The starting design is a nanobody that sits against a largely helical surface of its target, a Dps-family DNA-binding ferritin-like protein from Bacilli.

Target: MENKRSLLDCMLGLEEKKVWKAMEARAKELPESYYEDYKALQKYLWISGTGEWEQSKLIFNGLLDLLEELAAEGRQLTDVTGPDVAAFCDELAENKDWRDKYRQKLNKSVKLEEI

Starting nanobody: QVQLVESGGGLVQAGGSLRLSCAVSGRDFSKNAMGWFRQAPGKEREFVATISSGGVGTLYADSVKGRFTISRDTAKNMVFLQMNSLKIEDTALYYCAVSRESFIFGYSPEENYAYWGQGTQVTVSS

A model of the two together, with the target as the first chain:
Amino acid sequence: MENKRSLLDCMLGLEEKKVWKAMEARAKELPESYYEDYKALQKYLWISGTGEWEQSKLIFNGLLDLLEELAAEGRQLTDVTGPDVAAFCDELAENKDWRDKYRQKLNKSVKLEEI
Amino acid sequence: QVQLVESGGGLVQAGGSLRLSCAVSGRDFSKNAMGWFRQAPGKEREFVATISSGGVGTLYADSVKGRFTISRDTAKNMVFLQMNSLKIEDTALYYCAVSRESFIFGYSPEENYAYWGQGTQVTVSS
Repeated sequence: MENKRSLLDCMLGLEEKKVWKAMEARAKELPESYYEDYKALQKYLWISGTGEWEQSKLIFNGLLDLLEELAAEGRQLTDVTGPDVAAFCDELAENKDWRDKYRQKLNKSVKLEEI
Repeated sequence: QVQLVESGGGLVQAGGSLRLSCAVSGRDFSKNAMGWFRQAPGKEREFVATISSGGVGTLYADSVKGRFTISRDTAKNMVFLQMNSLKIEDTALYYCAVSRESFIFGYSPEENYAYWGQGTQVTVSS
């Protein structure tokens, strides 16, 4: 018998599932086209993204902030991203502010040691 | 300390062009969005344009869309605003701004921007 579990069950604990549900509830309050945009972005970023929960939480809440403001102003997601929505998502996934602290420390440490 | 210094403002005839620059120093903002706002005399400061940290995402106020182009040079910590087909109503003090750290994209609300320059005056004459 194959030992299969849903990917969500294997990757998220109880507390993370609560946060996920809260983000989904927030997304469902968006107008339908914006909700569909959120789900498409979420799927792309989840499949192609880092898999790191803290980064995912930051990115998805940021996307909800953006979509809520676009909806309030009557603007479309492509007004922000241009036609290549995937490139915008890739930029978000590469913006690892928490990781950048350690990257910057490393770069400074190597430079300081060379003095 | 963090400093934002705008330049490139001046007097220009309607239909003309200007290019604003903003040099940001004191910290690395390569992972922050940057934007331009403007304030005409006697009016509230208004959003003009914003650009995402890697330059892929942009947003413009409806009044400038198609005429203004925001760009950035992340390596030099600079943001630019190319203003074409200038109108008298574009006359304002133009500010550059840098987004708060925790936001992925700054977009239009002022409260998403933590650092501001002193502004550069753009005056469009008929």

Numbering is sequential along each chain, rather than by an antibody scheme. All structures and binding outcomes here are computational estimates, and none has been measured.

The binder's CDR2 hydrogen-bonds to target Glu91 and Val80, while framework residues Asp62 and Lys65 form salt bridges with target Arg75 and Asp79. CDR1 reaches target Asn95, and CDR3 lies across Asp65, Leu66, Glu69, Val80 and Leu92. Every substitution below is in the binder, and each design is compared with the working design, the best so far.

The first design combines Val56Trp and Thr58Leu in CDR2 with Tyr107Asn in CDR3. Val56 packs against target Ala87, Phe88 and Glu91, Thr58 pairs its backbone with Val80, and Tyr107 rests on Asp65, Leu66 and Glu69. The combination is predicted to diminish binding and is dropped. No reliable pose emerges, so the cause is uncertain, though tryptophan may be too bulky here.

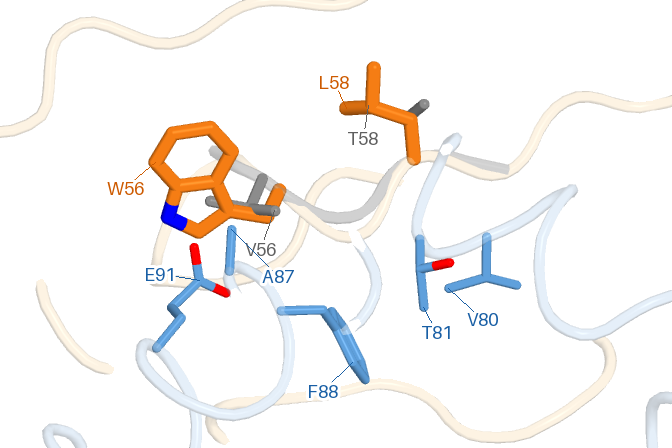
Val56Trp and Thr58Leu overlaid on the starting pose near target Val80, Phe88 and Glu91, with old side chains gray, new ones orange and target residues blue. These views use one predicted model apiece and draw its polar contacts as dashes; the description keeps to bonds found in a majority of the models.

Next come Asn32Arg in CDR1 and Gly106Arg and Tyr107Phe in CDR3. Of the old residues, only Tyr107 touches the target consistently. This design is expected to be a much stronger binder and becomes the working design. Arg32 forms a salt bridge with target Asp97, Arg106 bridges to Asp65 and Glu69, and Phe107 packs against Glu69 and Glu73. Positive charges plausibly suit this acidic surface, although no single substitution can be credited.

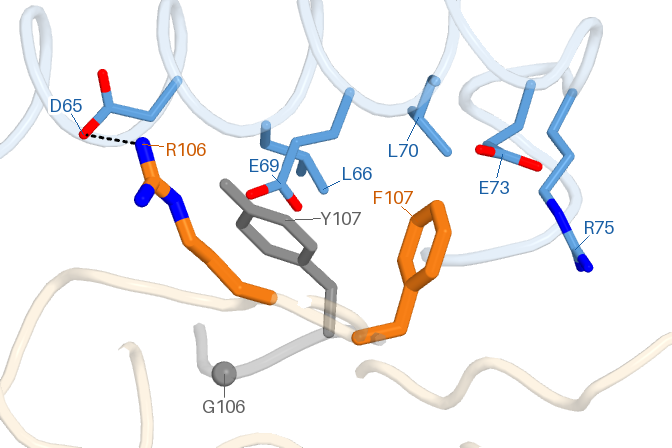
Tyr107Phe and Gly106Arg beside target Asp65, Glu69 and Glu73.

Val56Lys is then joined by Ser102Thr and Ser108Asp in CDR3. Val56 occupies its patch by target Phe88, Ser102 hydrogen-bonds to Asp97, and Ser108 grazes Glu69. The set is predicted to be tolerated, without gain, and is not kept. Each new residue repeats its predecessor's contacts, and the lysine finds no salt bridge with Glu91.

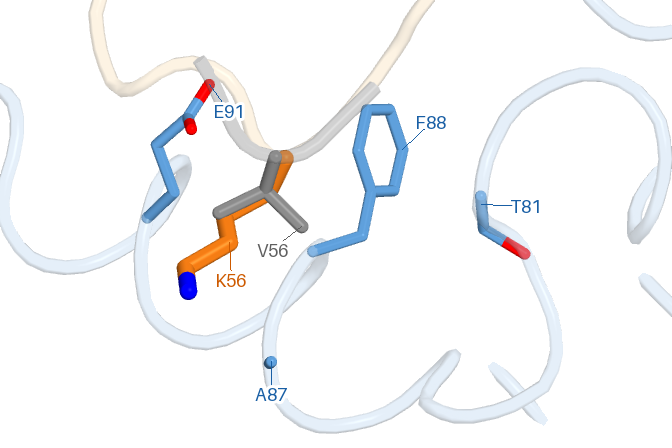
Val56Lys against target Ala87, Phe88 and Glu91.

Ile104Ser replaces a CDR3 residue that now has no lasting contact with the target. It is predicted to boost binding and is carried forward. The serine makes no lasting contact either, but binder Phe107 now packs on target Leu66. The effect may be indirect, with the smaller residue letting the loop settle differently.

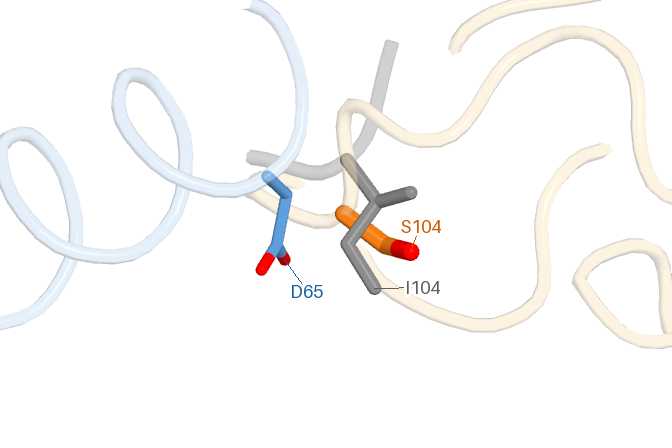
Ile104Ser near target Asp65.

In CDR1, Lys31Arg changes a residue that lies against target Asn95 and Asp97, with a backbone hydrogen bond to Asn95. The design ranks about level, so Lys31 stays. Arginine adds a salt bridge to Asp97 and a hydrogen bond to the Glu94 backbone, a reminder that extra contacts need not improve a prediction.

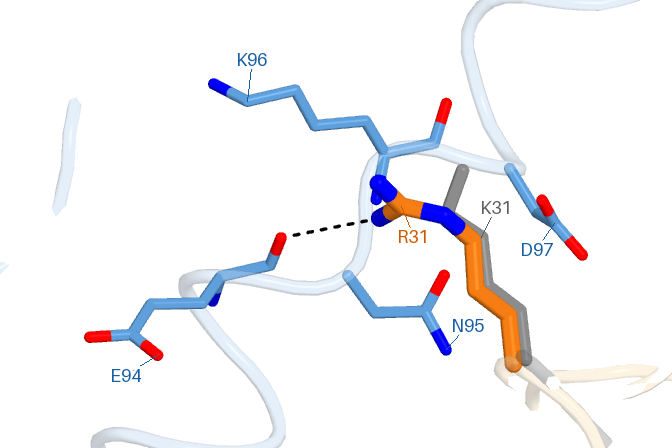
Lys31Arg beside target Glu94, Asn95 and Asp97.

Ser108Val alters a serine that by now hydrogen-bonds to target Glu69 and Glu73, with a further bond from its backbone to Glu69. The calculation strongly disfavors it, and it is discarded. The pose is too uncertain to read. Losing the hydroxyl may matter, but the aspartate tolerated earlier also lacks one, so valine's greasy, branched shape may be the greater problem.

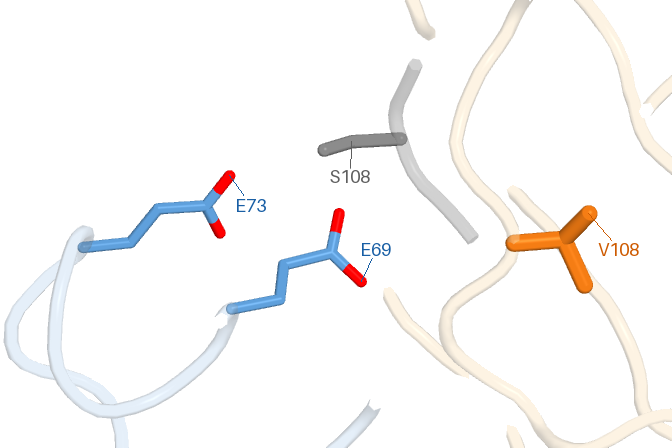
Ser108Val overlaid on the working design's pose, by target Glu69 and Glu73.

Arg106Asp and Phe107Tyr follow. Arg106 currently forms salt bridges with target Asp65 and Glu68, despite the like charge of nearby Arg26. Phe107 packs on Leu66 and bonds to Glu69 through its backbone. The pair is predicted to be very damaging and is rejected. No dependable pose results. Charge reversal beside acidic residues is the likelier cause, since the starting design accommodates Tyr107.

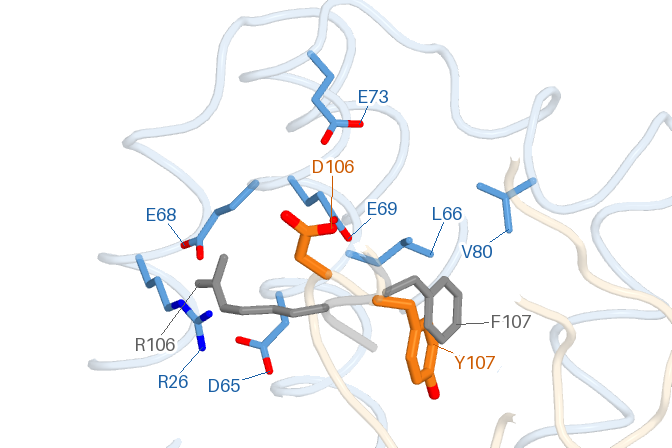
Arg106Asp and Phe107Tyr overlaid on the working design's pose, near target Asp65, Leu66 and Glu68.

Another CDR3 design pairs Phe103Leu with Arg106Lys. Phe103 nestles against target Leu58, Ile59, Asn95 and Trp98, while Arg106 engages Asp65 and Glu68. It ranks lower and is set aside. Leucine reaches Leu92 but loses Trp98, and lysine touches Asp65 without either salt bridge. Either loss could explain the decline.

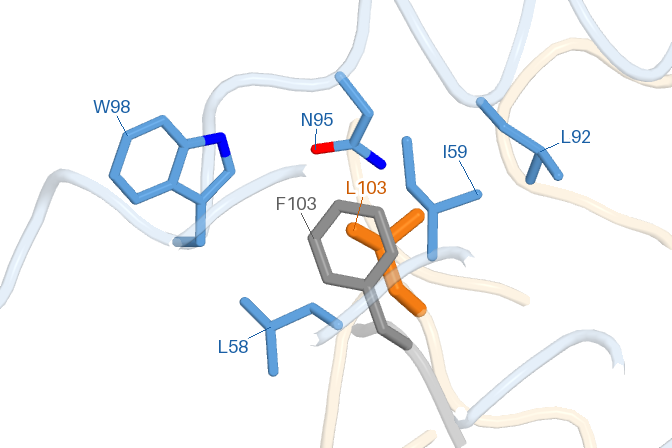
Phe103Leu among target Leu58, Ile59, Leu92 and Trp98.

Back in CDR2, Val56Tyr accompanies Leu59Ser. Val56 sits against target Ala87, Phe88 and Glu91, and binder Leu59 leans on Arg75. A much weaker binder is expected, so neither is retained. The model gives no convincing pose. A ring may crowd position 56, or serine may be too small to cover Arg75.

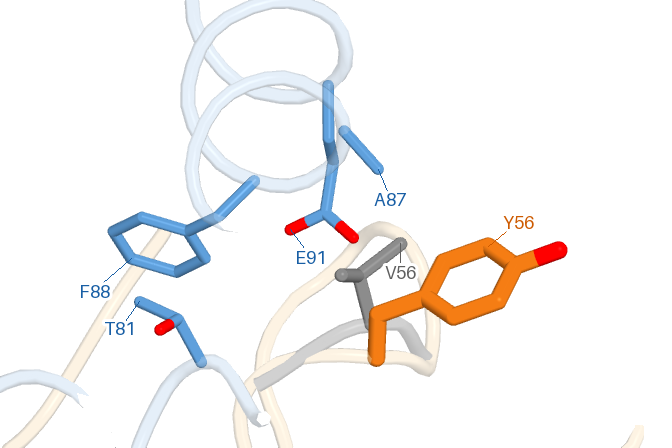
Val56Tyr overlaid on the working design's pose, by target Ala87, Phe88 and Glu91.

Phe105Leu and Pro109Phe both fall in CDR3. Phe105 packs against target Gly62, Leu66 and Leu92, whereas Pro109 only brushes Glu69. Together they are predicted to be advantageous, and both enter the working design. Leu105 touches Gly62, Leu63 and Leu92, Phe109 packs on Glu69, and binder Phe103 gains contact with Leu92. The nonpolar surfaces may fit more closely, though the two contributions cannot be separated.

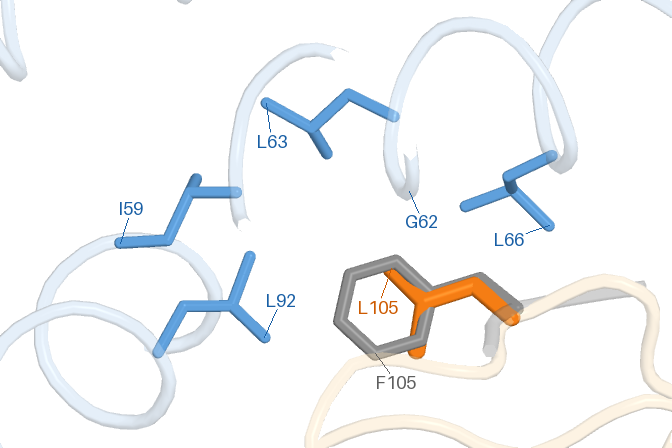
Phe105Leu among target Gly62, Leu63, Leu66 and Leu92.

Ser53Lys and Thr58Tyr change CDR2, where Ser53 lightly touches target Glu91 and Asn95 and Thr58 pairs backbones with Val80. They are predicted to diminish binding sharply and are left behind. No trustworthy pose is available, but larger side chains might disturb this closely hydrogen-bonded loop.

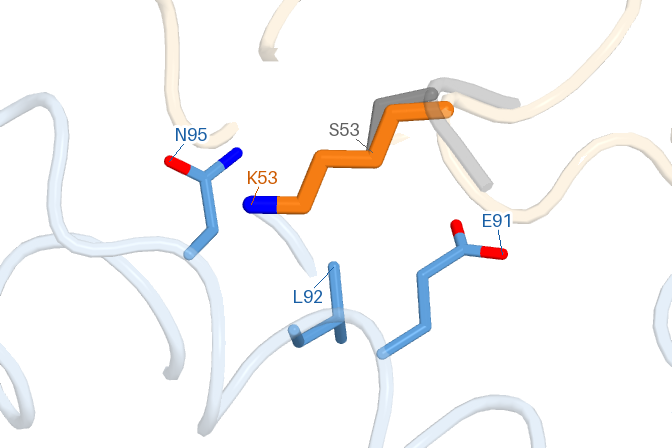
Ser53Lys overlaid on the working design's pose, near target Glu91, Leu92 and Asn95.

The next design carries Val56Arg, Phe103Ile and Ser108Gly. Val56 holds its usual patch, Phe103 spans target Leu58, Ile59, Leu92, Asn95 and Trp98, and Ser108 bonds to Glu69 and Glu73. It is disfavored by the calculation and goes no further. Arginine preserves valine's contacts, but isoleucine loses Leu92 and Asn95, glycine keeps only the backbone bond, and binder Phe107 loses its bond to Glu69. These losses apparently outweigh extra packing by binder Leu105 and a restored salt bridge from binder Lys65 to target Asp79.

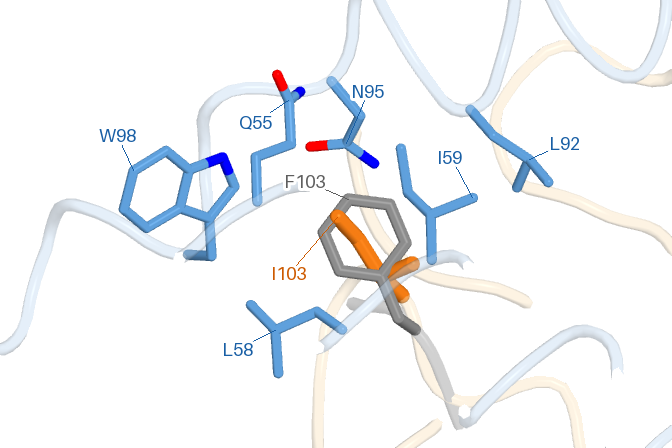
Phe103Ile among target Leu58, Ile59, Leu92 and Trp98.

Leu59Lys and Phe107Asn replace the binder residues that pack on target Arg75 and Leu66, respectively. This design ranks far lower and is not adopted. Its pose is unreliable, but lysine could repel Arg75, and asparagine offers little nonpolar surface to Leu66.

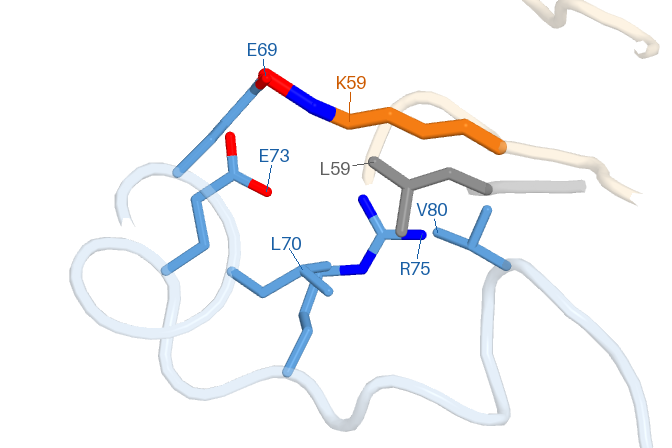
Leu59Lys near target Glu73, Arg75 and Val80.

Val56Leu lengthens the side chain facing target Ala87, Phe88 and Glu91. Predicted binding is essentially unchanged, and valine remains. Leucine makes the same contacts, suggesting that the extra carbon finds nothing more to grip.

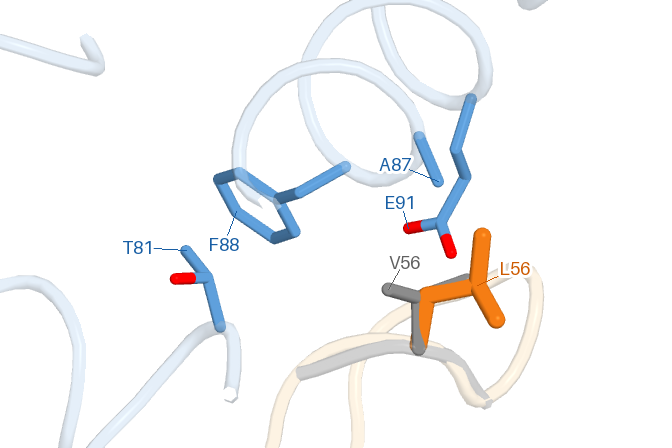
Val56Leu against target Ala87, Phe88 and Glu91.

Phe103Glu swaps out the ring lying against target Leu58, Ile59, Leu92, Asn95 and Trp98. The result is expected to be a weaker binder and is not kept. Glutamate touches only Leu58, and binder Ser108 loses its bond to Glu73, although binder Leu105 and Lys65 gain contacts. A charged group probably suits this mostly hydrophobic patch poorly.

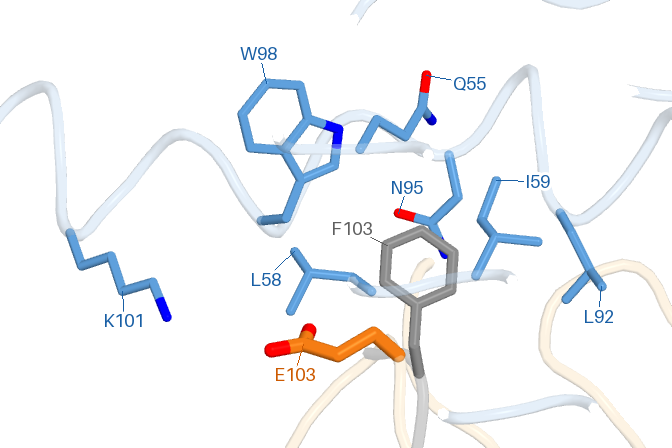
Phe103Glu among target Leu58, Ile59 and Trp98.

The best design overall carries Asn32Arg, Ile104Ser, Phe105Leu, Gly106Arg, Tyr107Phe and Pro109Phe. It ranks far above the start, with a confidently modelled interface.

Final nanobody: QVQLVESGGGLVQAGGSLRLSCAVSGRDFSKRAMGWFRQAPGKEREFVATISSGGVGTLYADSVKGRFTISRDTAKNMVFLQMNSLKIEDTALYYCAVSRESFSLRFSFEENYAYWGQGTQVTVSS

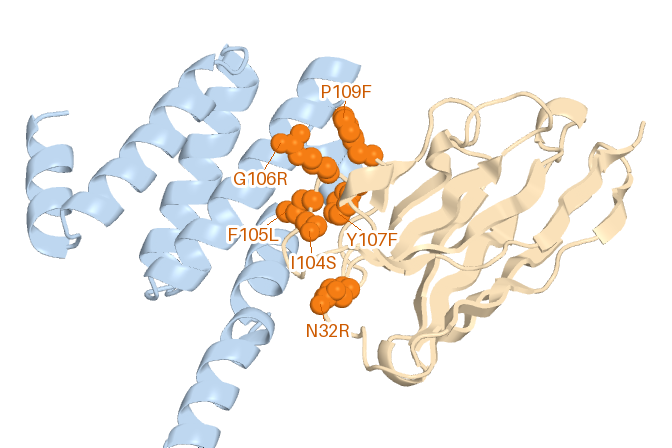
The final complex, with the target pale blue, the binder pale orange and the side chains that differ from the start as orange spheres.

Against this target, the predictions favor hydrophobic packing flanked by positive charge. Binder position 103 does best with phenylalanine against target Leu58, Ile59 and Trp98, supported by leucine at 105 and phenylalanines at 107 and 109. Arginines at 32 and 106 meet target Asp97 and Asp65, and serine suits both 104 and 108, the latter bonding to Glu69 and Glu73. In CDR2, the favored designs preserve the hydrogen bonds to target Glu91 and Val80, with valine or leucine at binder position 56 and leucine at 59. The calculations argue against glutamate at 103 and valine at 108. Less certainly, because they appear only in combinations, they also discourage aspartate at 106, asparagine at 107, aromatic rings at 56 and larger residues at 53 or 58.